Engineer: How does a small protein grip a site that mixes an exposed strand edge, which offers backbone hydrogen bonds, with greasy tryptophans and methionines bordered by charges? That is the problem posed by this GAF domain-containing protein from the Terrabacteria group.

The target sequence is: MRTQEGKGVEEATWPRPDSHPAATQHVREMAANLVLSRALTILGGACGMVVYRDAGGRWNSDGLGLPGQPDRLEELTPVFEALLEWSLYTEKPVVVGDLTKSPWSRHLMQGSDPPTGSVAATPIAQRGTIWGAIAVYRVDAVTESMEVMRQLTDVATEPLSALGSGRPEGVAPQA

The starting minibinder, 74 residues long, is: MLSEEDYEIKVYLDNDNISDEDLEEEKKKQKEAFVRVFKKIEGDDEIDNYVIDITSKKHKDGDVVFEIYVKKKN

Predicted starting complex, target first:
Amino acid sequence: MRTQEGKGVEEATWPRPDSHPAATQHVREMAANLVLSRALTILGGACGMVVYRDAGGRWNSDGLGLPGQPDRLEELTPVFEALLEWSLYTEKPVVVGDLTKSPWSRHLMQGSDPPTGSVAATPIAQRGTIWGAIAVYRVDAVTESMEVMRQLTDVATEPLSALGSGRPEGVAPQA
Amino acid sequence: MLSEEDYEIKVYLDNDNISDEDLEEEKKKQKEAFVRVFKKIEGDDEIDNYVIDITSKKHKDGDVVFEIYVKKKN
Repeated sequence: MRTQEGKGVEEATWPRPDSHPAATQHVREMAANLVLSRALTILGGACGMVVYRDAGGRWNSDGLGLPGQPDRLEELTPVFEALLEWSLYTEKPVVVGDLTKSPWSRHLMQGSDPPTGSVAATPIAQRGTIWGAIAVYRVDAVTESMEVMRQLTDVATEPLSALGSGRPEGVAPQA
Repeated sequence: MLSEEDYEIKVYLDNDNISDEDLEEEKKKQKEAFVRVFKKIEGDDEIDNYVIDITSKKHKDGDVVFEIYVKKKN
């Protein structure tokens, strides 16, 4: 039913157990947002951005700011986009450990003074296949990049089974 | 005031068994990534006003960190 329907059946009450393109896209979107949310929580980040590739091969993006944190998402979007591109190109994590000591970051923000803090980015992968990337802003500069990168990488490479078995709450069958 | 010596970006390489040959190739790729992003920001010509120095440091766990230092030419 869900396969090849071309209608709004994706909004139906129950997703089918078959491997359906809409269900695969939903799982990918949920996984990307879960990774972003977890990364912010684990790293103590204030806001972040995720990009991911949908079932049609198109790039999508989303951003999230945690309550009670500085609202820097729009301001930092050019920095996030730069580091996400860097991380995807190299397929490696990257960190700007102190935004205030980087003329590059200042230029990305159109001459505005960057806030205190740091940004780290890394690819999102499953079984070695990169399908997205994530960037996280923290309000404190980082003097030891290794722990930040390790924590971010762990979240970004965690198997989908650990993120909810590829079957999010409210979705009965696997996609 | 901005300092050329403070223009520092760190990149974490998560492959602890990388050969010296592959390490040099990764260093080159990191430089290319910086240059790609810099050119999108500053245009193609401004990069010629900078010196880019990339060093690598191997940590005790076998992880490698690249440190990218960028200094504007006088």

Analyst: Every structure and binding outcome here is computed, not measured. Residues we name up to 74 are the binder's, and higher numbers are the target's. Each mutant is built on the reference, the best design so far, and compared with it.

Engineer: Is Tyr12Arg/Glu42His predicted to bind more tightly or more loosely than the starting design?

Analyst: Neither; predicted binding is about the same, so the reference stays. On the binder's first strand, Arg12 keeps tyrosine's backbone hydrogen bond to target Pro93 and its packing against Met146 and Met149, and also reaches Arg150. Its long aliphatic stem may stand in for the ring. His42 rests against target His107, where glutamate makes a hydrogen bond.

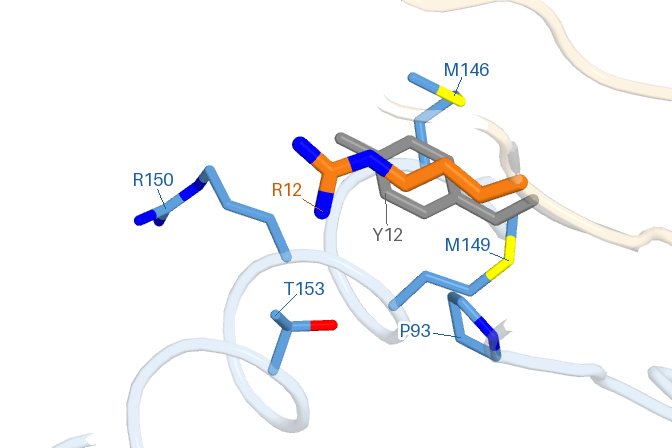
Tyr12Arg beside Pro93, Met146, Met149 and Arg150, with the old side chain gray, the new one orange and target residues blue. Throughout, dashed lines are the polar contacts of just the one model drawn; the text counts only contacts that most of the models share.

Engineer: Does Ile9Thr/Lys10Asp enhance predicted binding?

Analyst: No, it reduces predicted binding. Ile9 nestles among target Trp86, Val96 and Trp104, while Lys10 pairs its backbone with Val95. Their replacements only graze the target, the binder shifts, and Tyr12 loses its backbone bond to Pro93. Weakening a hydrophobic anchor could unseat the strand, though the charge reversal may contribute too.

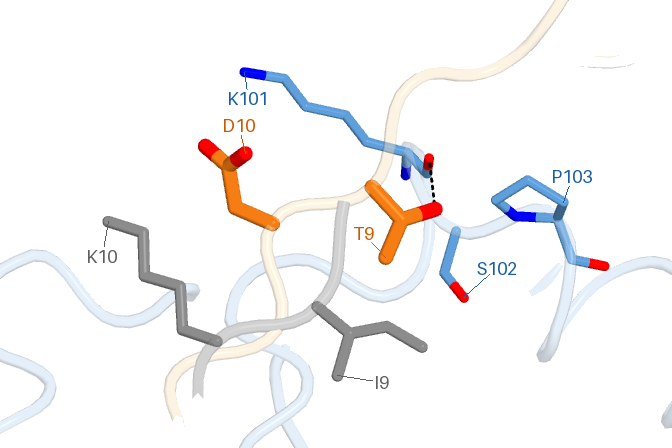
Ile9Thr/Lys10Asp near target Lys101, Ser102 and Pro103, with the old binder laid onto the new pose.

Engineer: Should I expect Lys10Arg/Gln30Val to leave binding intact, or change it?

Analyst: Expect a change for the worse. Arg10 preserves the backbone bond to target Val95. On the binder's first helix, Val30 still touches target Trp86 but lacks glutamine's hydrogen bond to it and its contact with Thr90. Neighbouring Lys29 also leaves Tyr89 and Thr90, so the helix substitution seems the likelier cause.

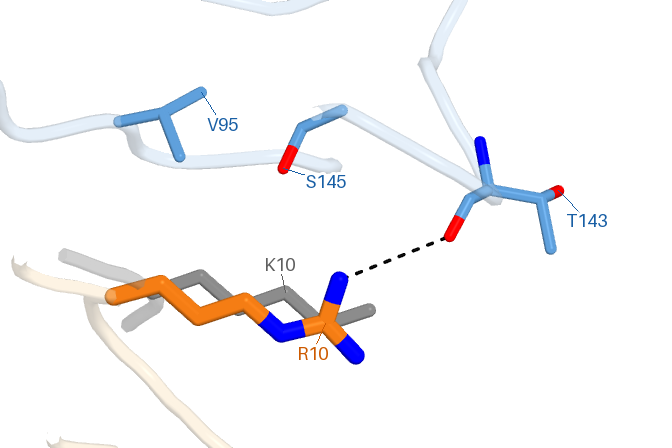
Lys10Arg beside target Val95, Thr143 and Ser145.

Engineer: Categorise the prediction for Glu8Pro/Glu26Asp/Ala33Tyr: affinity-enhancing, affinity-reducing or affinity-neutral.

Analyst: Strongly affinity-reducing, as modelled. Tyr33 retains alanine's contacts with target Trp86 and Tyr89 and adds hydrogen bonds to the backbone of Glu85 and Trp86, but binder Glu32 loses its bond to Tyr89. Positions 8 and 26 hardly engage the target in either form. Proline, lacking a backbone NH, may disturb the strand, or tyrosine may crowd the helix.

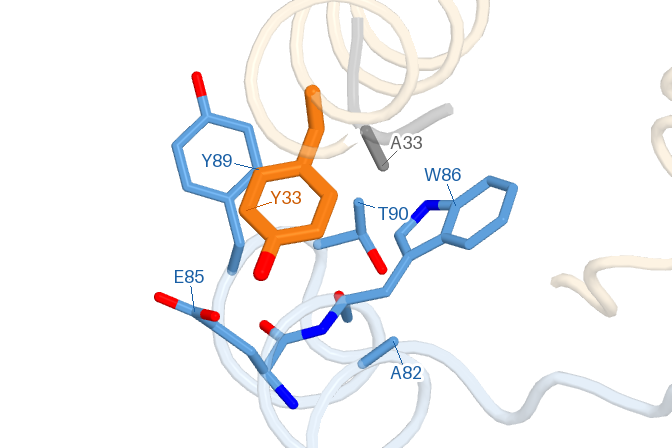
Ala33Tyr among target Glu85, Trp86, Tyr89 and Thr90.

Engineer: Is Tyr7Leu/Ala33Met/Val37Thr expected to bind more tightly or more loosely?

Analyst: More tightly, by prediction, and it becomes the reference. Flexible Met33 extends alanine's footprint from target Trp86 and Tyr89 to Glu85 and Thr90. Thr37, shaped like valine but bearing a hydroxyl, gives up Trp86 and hydrogen-bonds to Trp104. Leu7 abandons tyrosine's hold on the target loop from Ser102 to Trp104, where binder Glu8 now forms hydrogen bonds. No single substitution can take the credit.

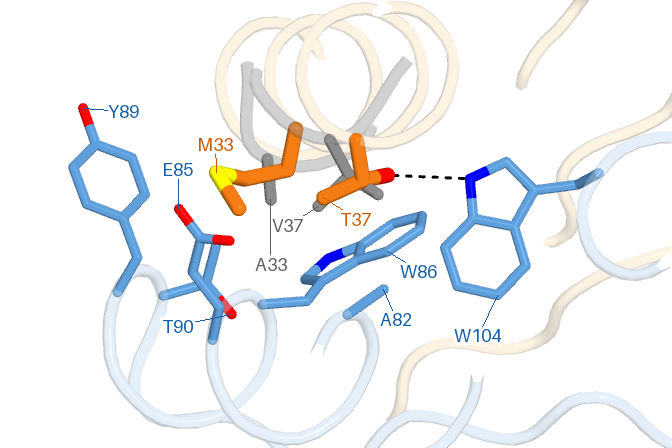
Ala33Met/Val37Thr against target Ala82, Glu85, Trp86, Tyr89, Thr90 and Trp104.

Engineer: With those carried forward, does Lys10Gln/Tyr12Trp enhance modelled binding?

Analyst: No, it sharply reduces modelled binding. Both positions keep their backbone pairing. Gln10 adds a hydrogen bond to target Ser145, and Trp12 leaves Val95 while reaching Arg150 and Thr153. Farther off, binder Thr37 loses Ala82 and Phe38 loses its bond to His107. These changes hardly explain so large a drop.

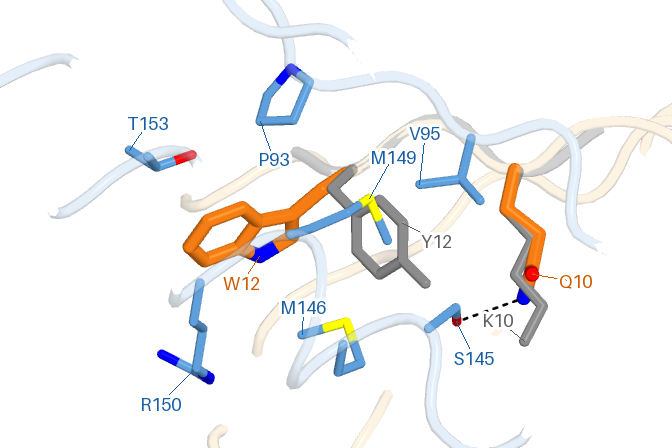
Lys10Gln/Tyr12Trp near target Val95, Ser145, Arg150 and Thr153.

Engineer: Should I expect Tyr12Trp/Asn15Glu/Ile41Leu to change binding?

Analyst: Yes, the prediction is for the worse. Trp12 again trades target Val95 for Arg150 and Thr153. Glu15 forms a salt bridge with Lys92, where asparagine has no lasting partner, and Leu41 reaches beyond His107 to Pro78, Ala82 and Trp104. However, binder Glu8 loses its hydrogen bonds to the target loop, which may outweigh those additions.

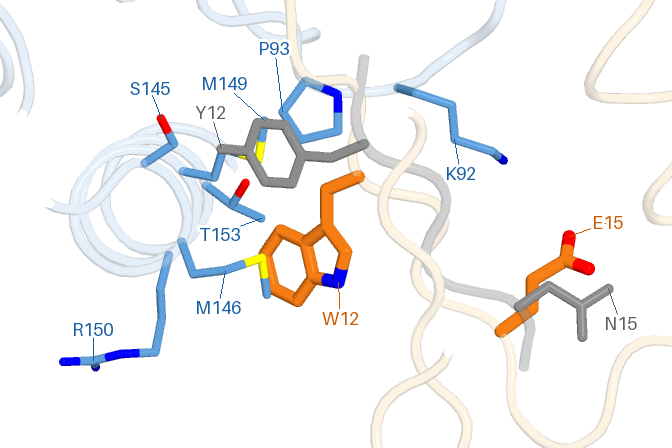
Tyr12Trp/Asn15Glu near target Lys92, Pro93, Arg150 and Thr153.

Engineer: How would you categorise Lys10Gln/Lys28Arg?

Analyst: Markedly affinity-reducing in the prediction. Gln10 keeps the backbone bond to target Val95 and adds Ser145, while position 28 stays off the interface. Binder Glu8, Tyr12 and Lys29 lose packing against Trp104, Val95 and Tyr89 respectively. Nothing at the substituted positions clearly accounts for the loss.

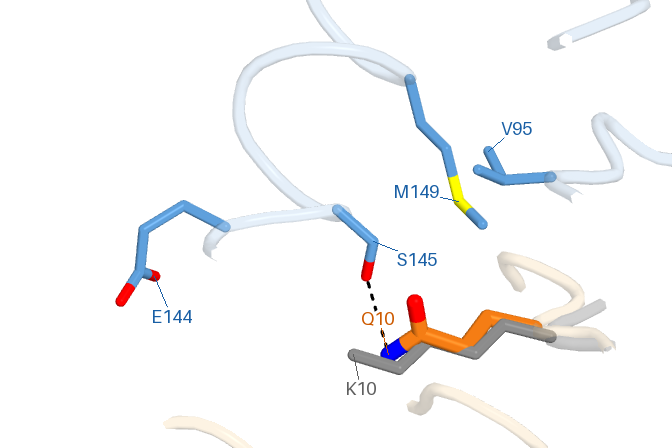
Lys10Gln beside target Val95, Glu144, Ser145 and Met149.

Engineer: Is Glu25Arg/Phe66Leu modelled as tighter or looser than the reference?

Analyst: Looser, as modelled. Neither position holds the target before or after, yet binder Ile9 loses Val96 and Thr37 loses its hydrogen bond to Trp104. The effect is presumably indirect, perhaps through altered charge or through a smaller side chain repacking the binder's own fold.

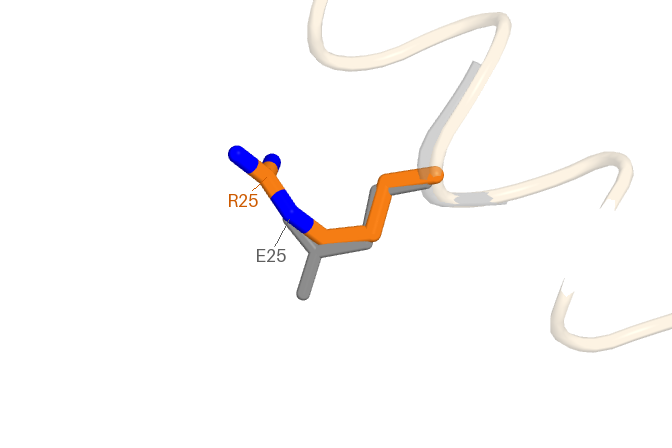
Glu25Arg, with no target residue close enough to be drawn.

Engineer: Does Tyr12Trp/Gln30Val enhance predicted binding?

Analyst: No, predicted binding falls steeply. In the reference, Tyr12 lies against target Pro93, Val95, Met146 and Met149, and Gln30 hydrogen-bonds to Trp86. The mutant cannot be placed reliably on the target, so its contacts are unknown. Disturbing strand and helix together may be too much.

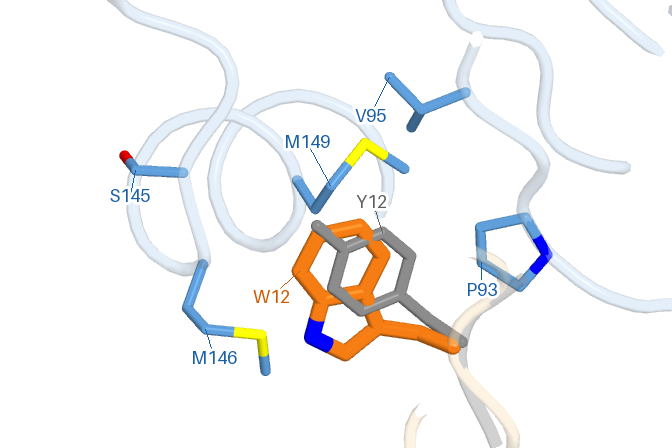
Tyr12Trp laid onto the earlier design's pose, near target Pro93, Val95, Met146 and Met149.

Engineer: Should I expect Leu13Met/Thr37Val/Tyr50Ala to leave binding intact?

Analyst: Expect it to become much worse. Met13 touches target Lys92 just as leucine does. Val37 regains Trp86 but cannot hydrogen-bond to Trp104, and Ala50 loses the contact that tyrosine makes with Pro103. Binder Glu8 also loses its loop hydrogen bonds. The losses cluster on one target loop, suggesting that its support matters.

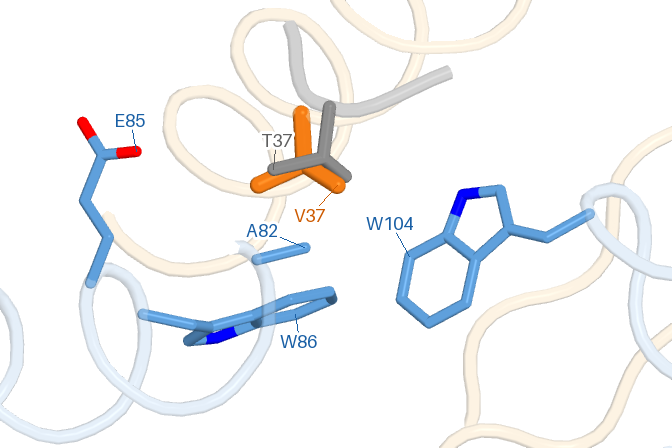
Thr37Val beside target Ala82, Glu85, Trp86 and Trp104.

Engineer: Categorise Glu8Ile/Ile41Leu by predicted affinity.

Analyst: Affinity-enhancing in the prediction, so both substitutions join the reference. Ile8 exchanges glutamate's hydrogen bonds for packing along target Lys101, Ser102 and Pro103, and the backbones of binder Glu5 and Leu7 now bond to Lys101. Where Ile41 only leans on target His107, Leu41 bonds to it through the backbone and touches Pro78 and Trp104. Better nonpolar fit plausibly outweighs the lost hydrogen bonds, including that of Thr37 to Trp104.

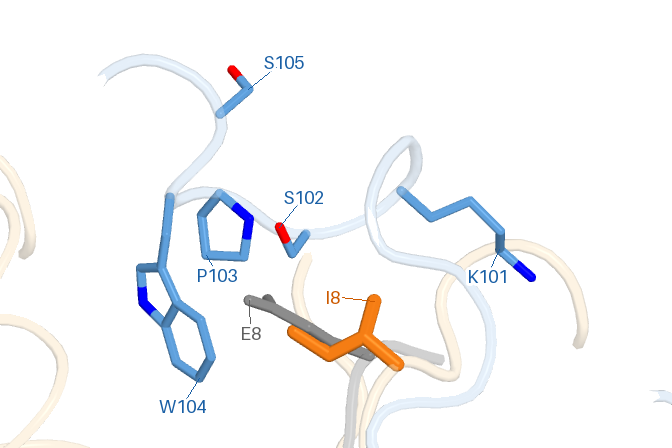
Glu8Ile along target Lys101, Ser102, Pro103 and Trp104.

Engineer: Against that reference, is Leu7Gln/Tyr50Ser predicted to bind more tightly or more loosely?

Analyst: Far more loosely, by prediction. Gln7 turns to target Ser102 and Pro103, and binder positions 5, 7 and 8 all let go of Lys101. Ser50 loses tyrosine's contact with Pro103. Aromatic rings sit well against proline, and both mutants that shrink Tyr50 fare badly, although neither isolates it.

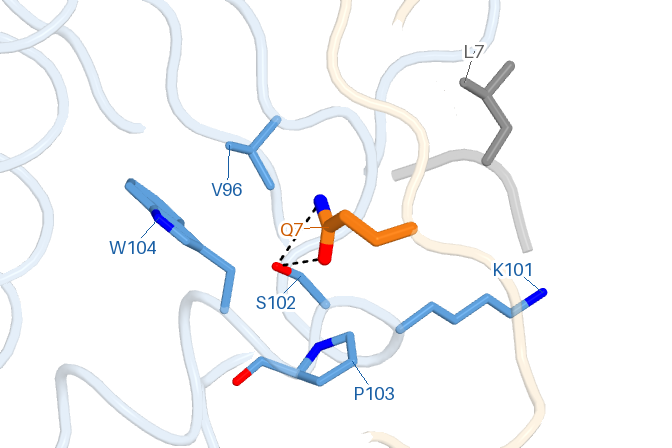
Leu7Gln beside target Lys101, Ser102 and Pro103.

Engineer: Does Lys10Gln/Tyr12Trp/Arg36Tyr enhance computed binding?

Analyst: No, computed binding is essentially unaltered, and the reference stays. Gln10 matches lysine's present bonds to target Val95 and Ser145. Trp12 keeps the backbone pairing and reaches Arg150, but loses tyrosine's hydrogen bonds to Ser145 and the Met146 backbone. Tyr36 replaces a salt bridge to target Glu85 with a hydrogen bond and packing. Since Lys10Gln/Tyr12Trp does so poorly on the previous reference, either Tyr36 or the new background may compensate.

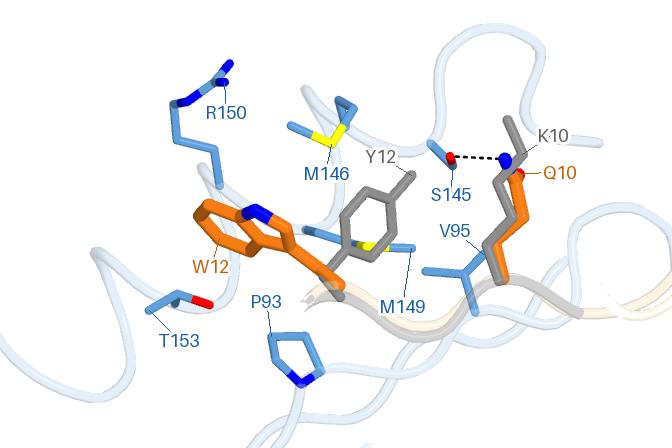
Lys10Gln/Tyr12Trp near target Pro93, Val95, Ser145, Met146 and Arg150.

Engineer: Should I expect Tyr12Trp/Phe34Gly to preserve binding, or change it?

Analyst: Expect a large change for the worse. Phe34 lies against target Trp86 and Trp104, whereas glycine scarcely reaches Trp86. Trp12 loses Val95, Ser145 and Met146, and the binder's hold on Lys101 goes too. Because Trp12 can be tolerated, I suspect glycine, which would leave a cavity and tends to destabilise helices.

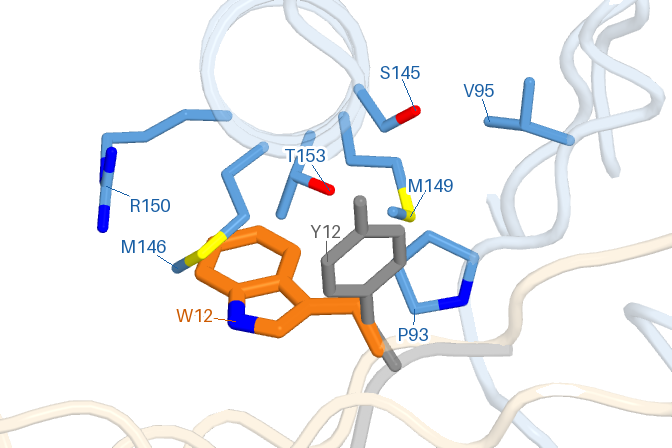
Tyr12Trp beside target Pro93, Met146, Met149 and Arg150.

Engineer: Which category fits Asn15Glu/Asp53Ser?

Analyst: Affinity-reducing, as computed. Neither original residue has a steady target partner; Glu15 merely brushes Lys92, and Ser53 stays clear. Binder Glu5 and Leu7 lose their backbone bonds to target Lys101, but the contacts do not show why.

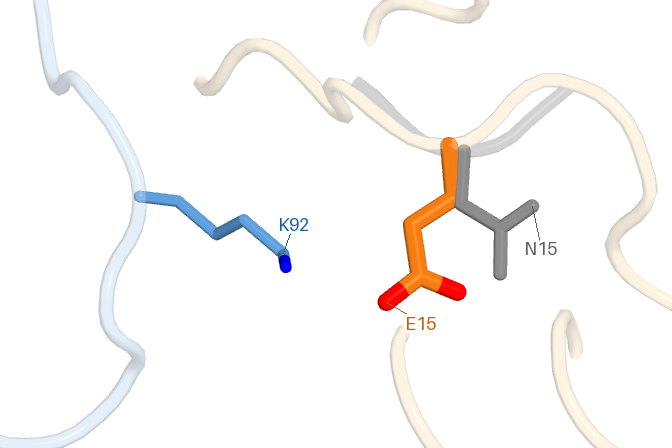
Asn15Glu near target Lys92.

Engineer: Is Tyr12Trp/Lys28Arg/Lys29Ile expected to bind more tightly or more loosely?

Analyst: Neither; it is predicted to bind about as well, and is not adopted. Trp12 covers the same target residues as tyrosine, though without the hydrogen bonds to Ser145 and Met146. Position 28 remains out of contact. Ile29 largely gives up lysine's packing on Tyr89 and Thr90, while binder Glu26 gains a salt bridge to Lys92 that may offset the losses.

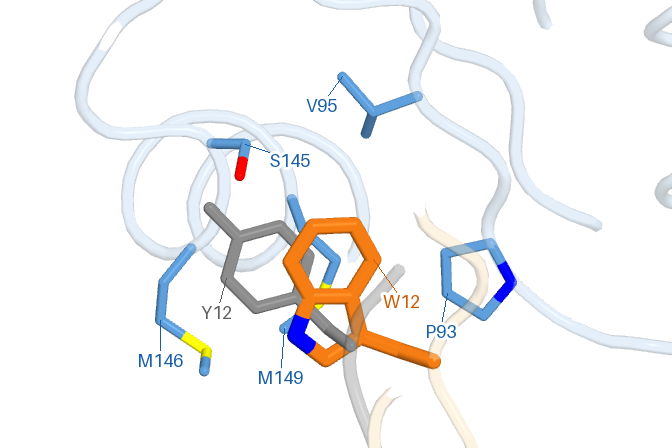
Tyr12Trp against target Pro93, Val95, Ser145, Met146 and Met149.

Engineer: Does Ile9Trp/Glu26Asn enhance predicted binding?

Analyst: No, it greatly reduces predicted binding. Trp9 keeps isoleucine's target partners, Trp86, Val96 and Trp104, and adds Leu83 and Val94, while position 26 stays marginal. But binder Glu5, Leu7 and Ile8 all lose Lys101. The bulky indole may fit only by displacing the neighbouring stretch of binder.

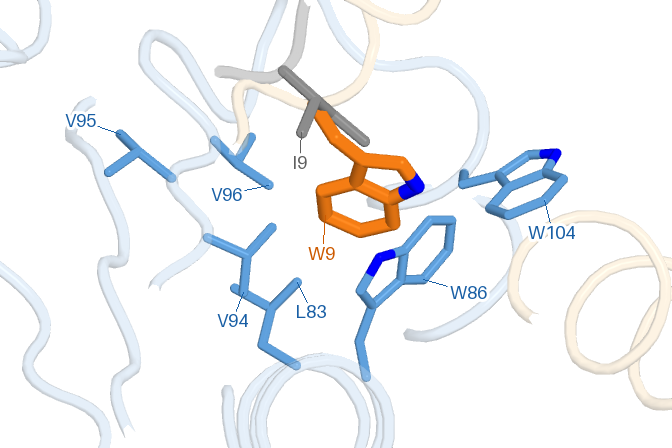
Ile9Trp among target Leu83, Trp86, Val94, Val96 and Trp104.

Engineer: Which design is best overall?

Analyst: The one carrying Tyr7Leu/Glu8Ile/Ala33Met/Val37Thr/Ile41Leu. It is predicted to bind far better than the start, with a confidently modelled interface.

Its sequence is: MLSEEDLIIKVYLDNDNISDEDLEEEKKKQKEMFVRTFKKLEGDDEIDNYVIDITSKKHKDGDVVFEIYVKKKN

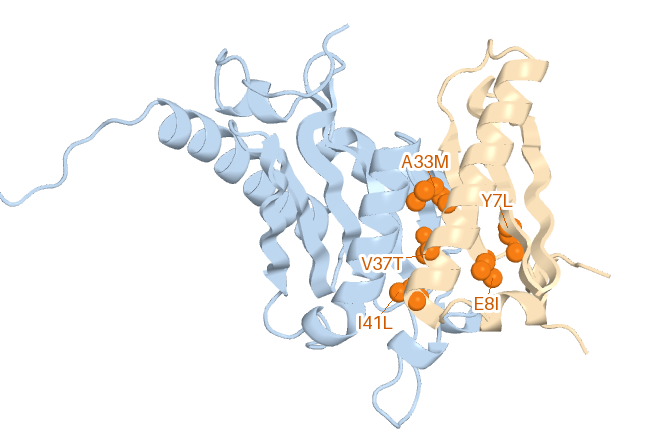
The final complex, with the target pale blue, the binder pale orange and side chains that differ from the start as orange spheres.

Engineer: So what does this target want from a binder?

Analyst: The predictions favour a strand whose backbone at positions 10 and 12 pairs with target Val95 and Pro93. Around target Trp86 and Trp104, they favour a hydrophobic cluster of Ile9, Val11, Met33, Phe34 and Leu41, with compact Thr37 alongside. Nonpolar Ile8 and aromatic Tyr50 hold the target's Pro103 loop, while the binder's backbone at positions 5 and 7 bonds to Lys101. Tyr12 covers target Met146 and Met149; arginine or tryptophan there is sometimes tolerated but appears in no improved mutant. Polar partners complete the site, with Gln30 bonding to Trp86, and Arg36 and Lys40 pairing with Glu85.

Since the substitutions come in groups, blame is inferred. Still, the predictions argue against a small polar or very bulky residue at 9, proline at 8, aspartate at 10, valine at 30, and removing the rings at 34 or 50. They favour added packing that leaves the strand paired and the target loop held.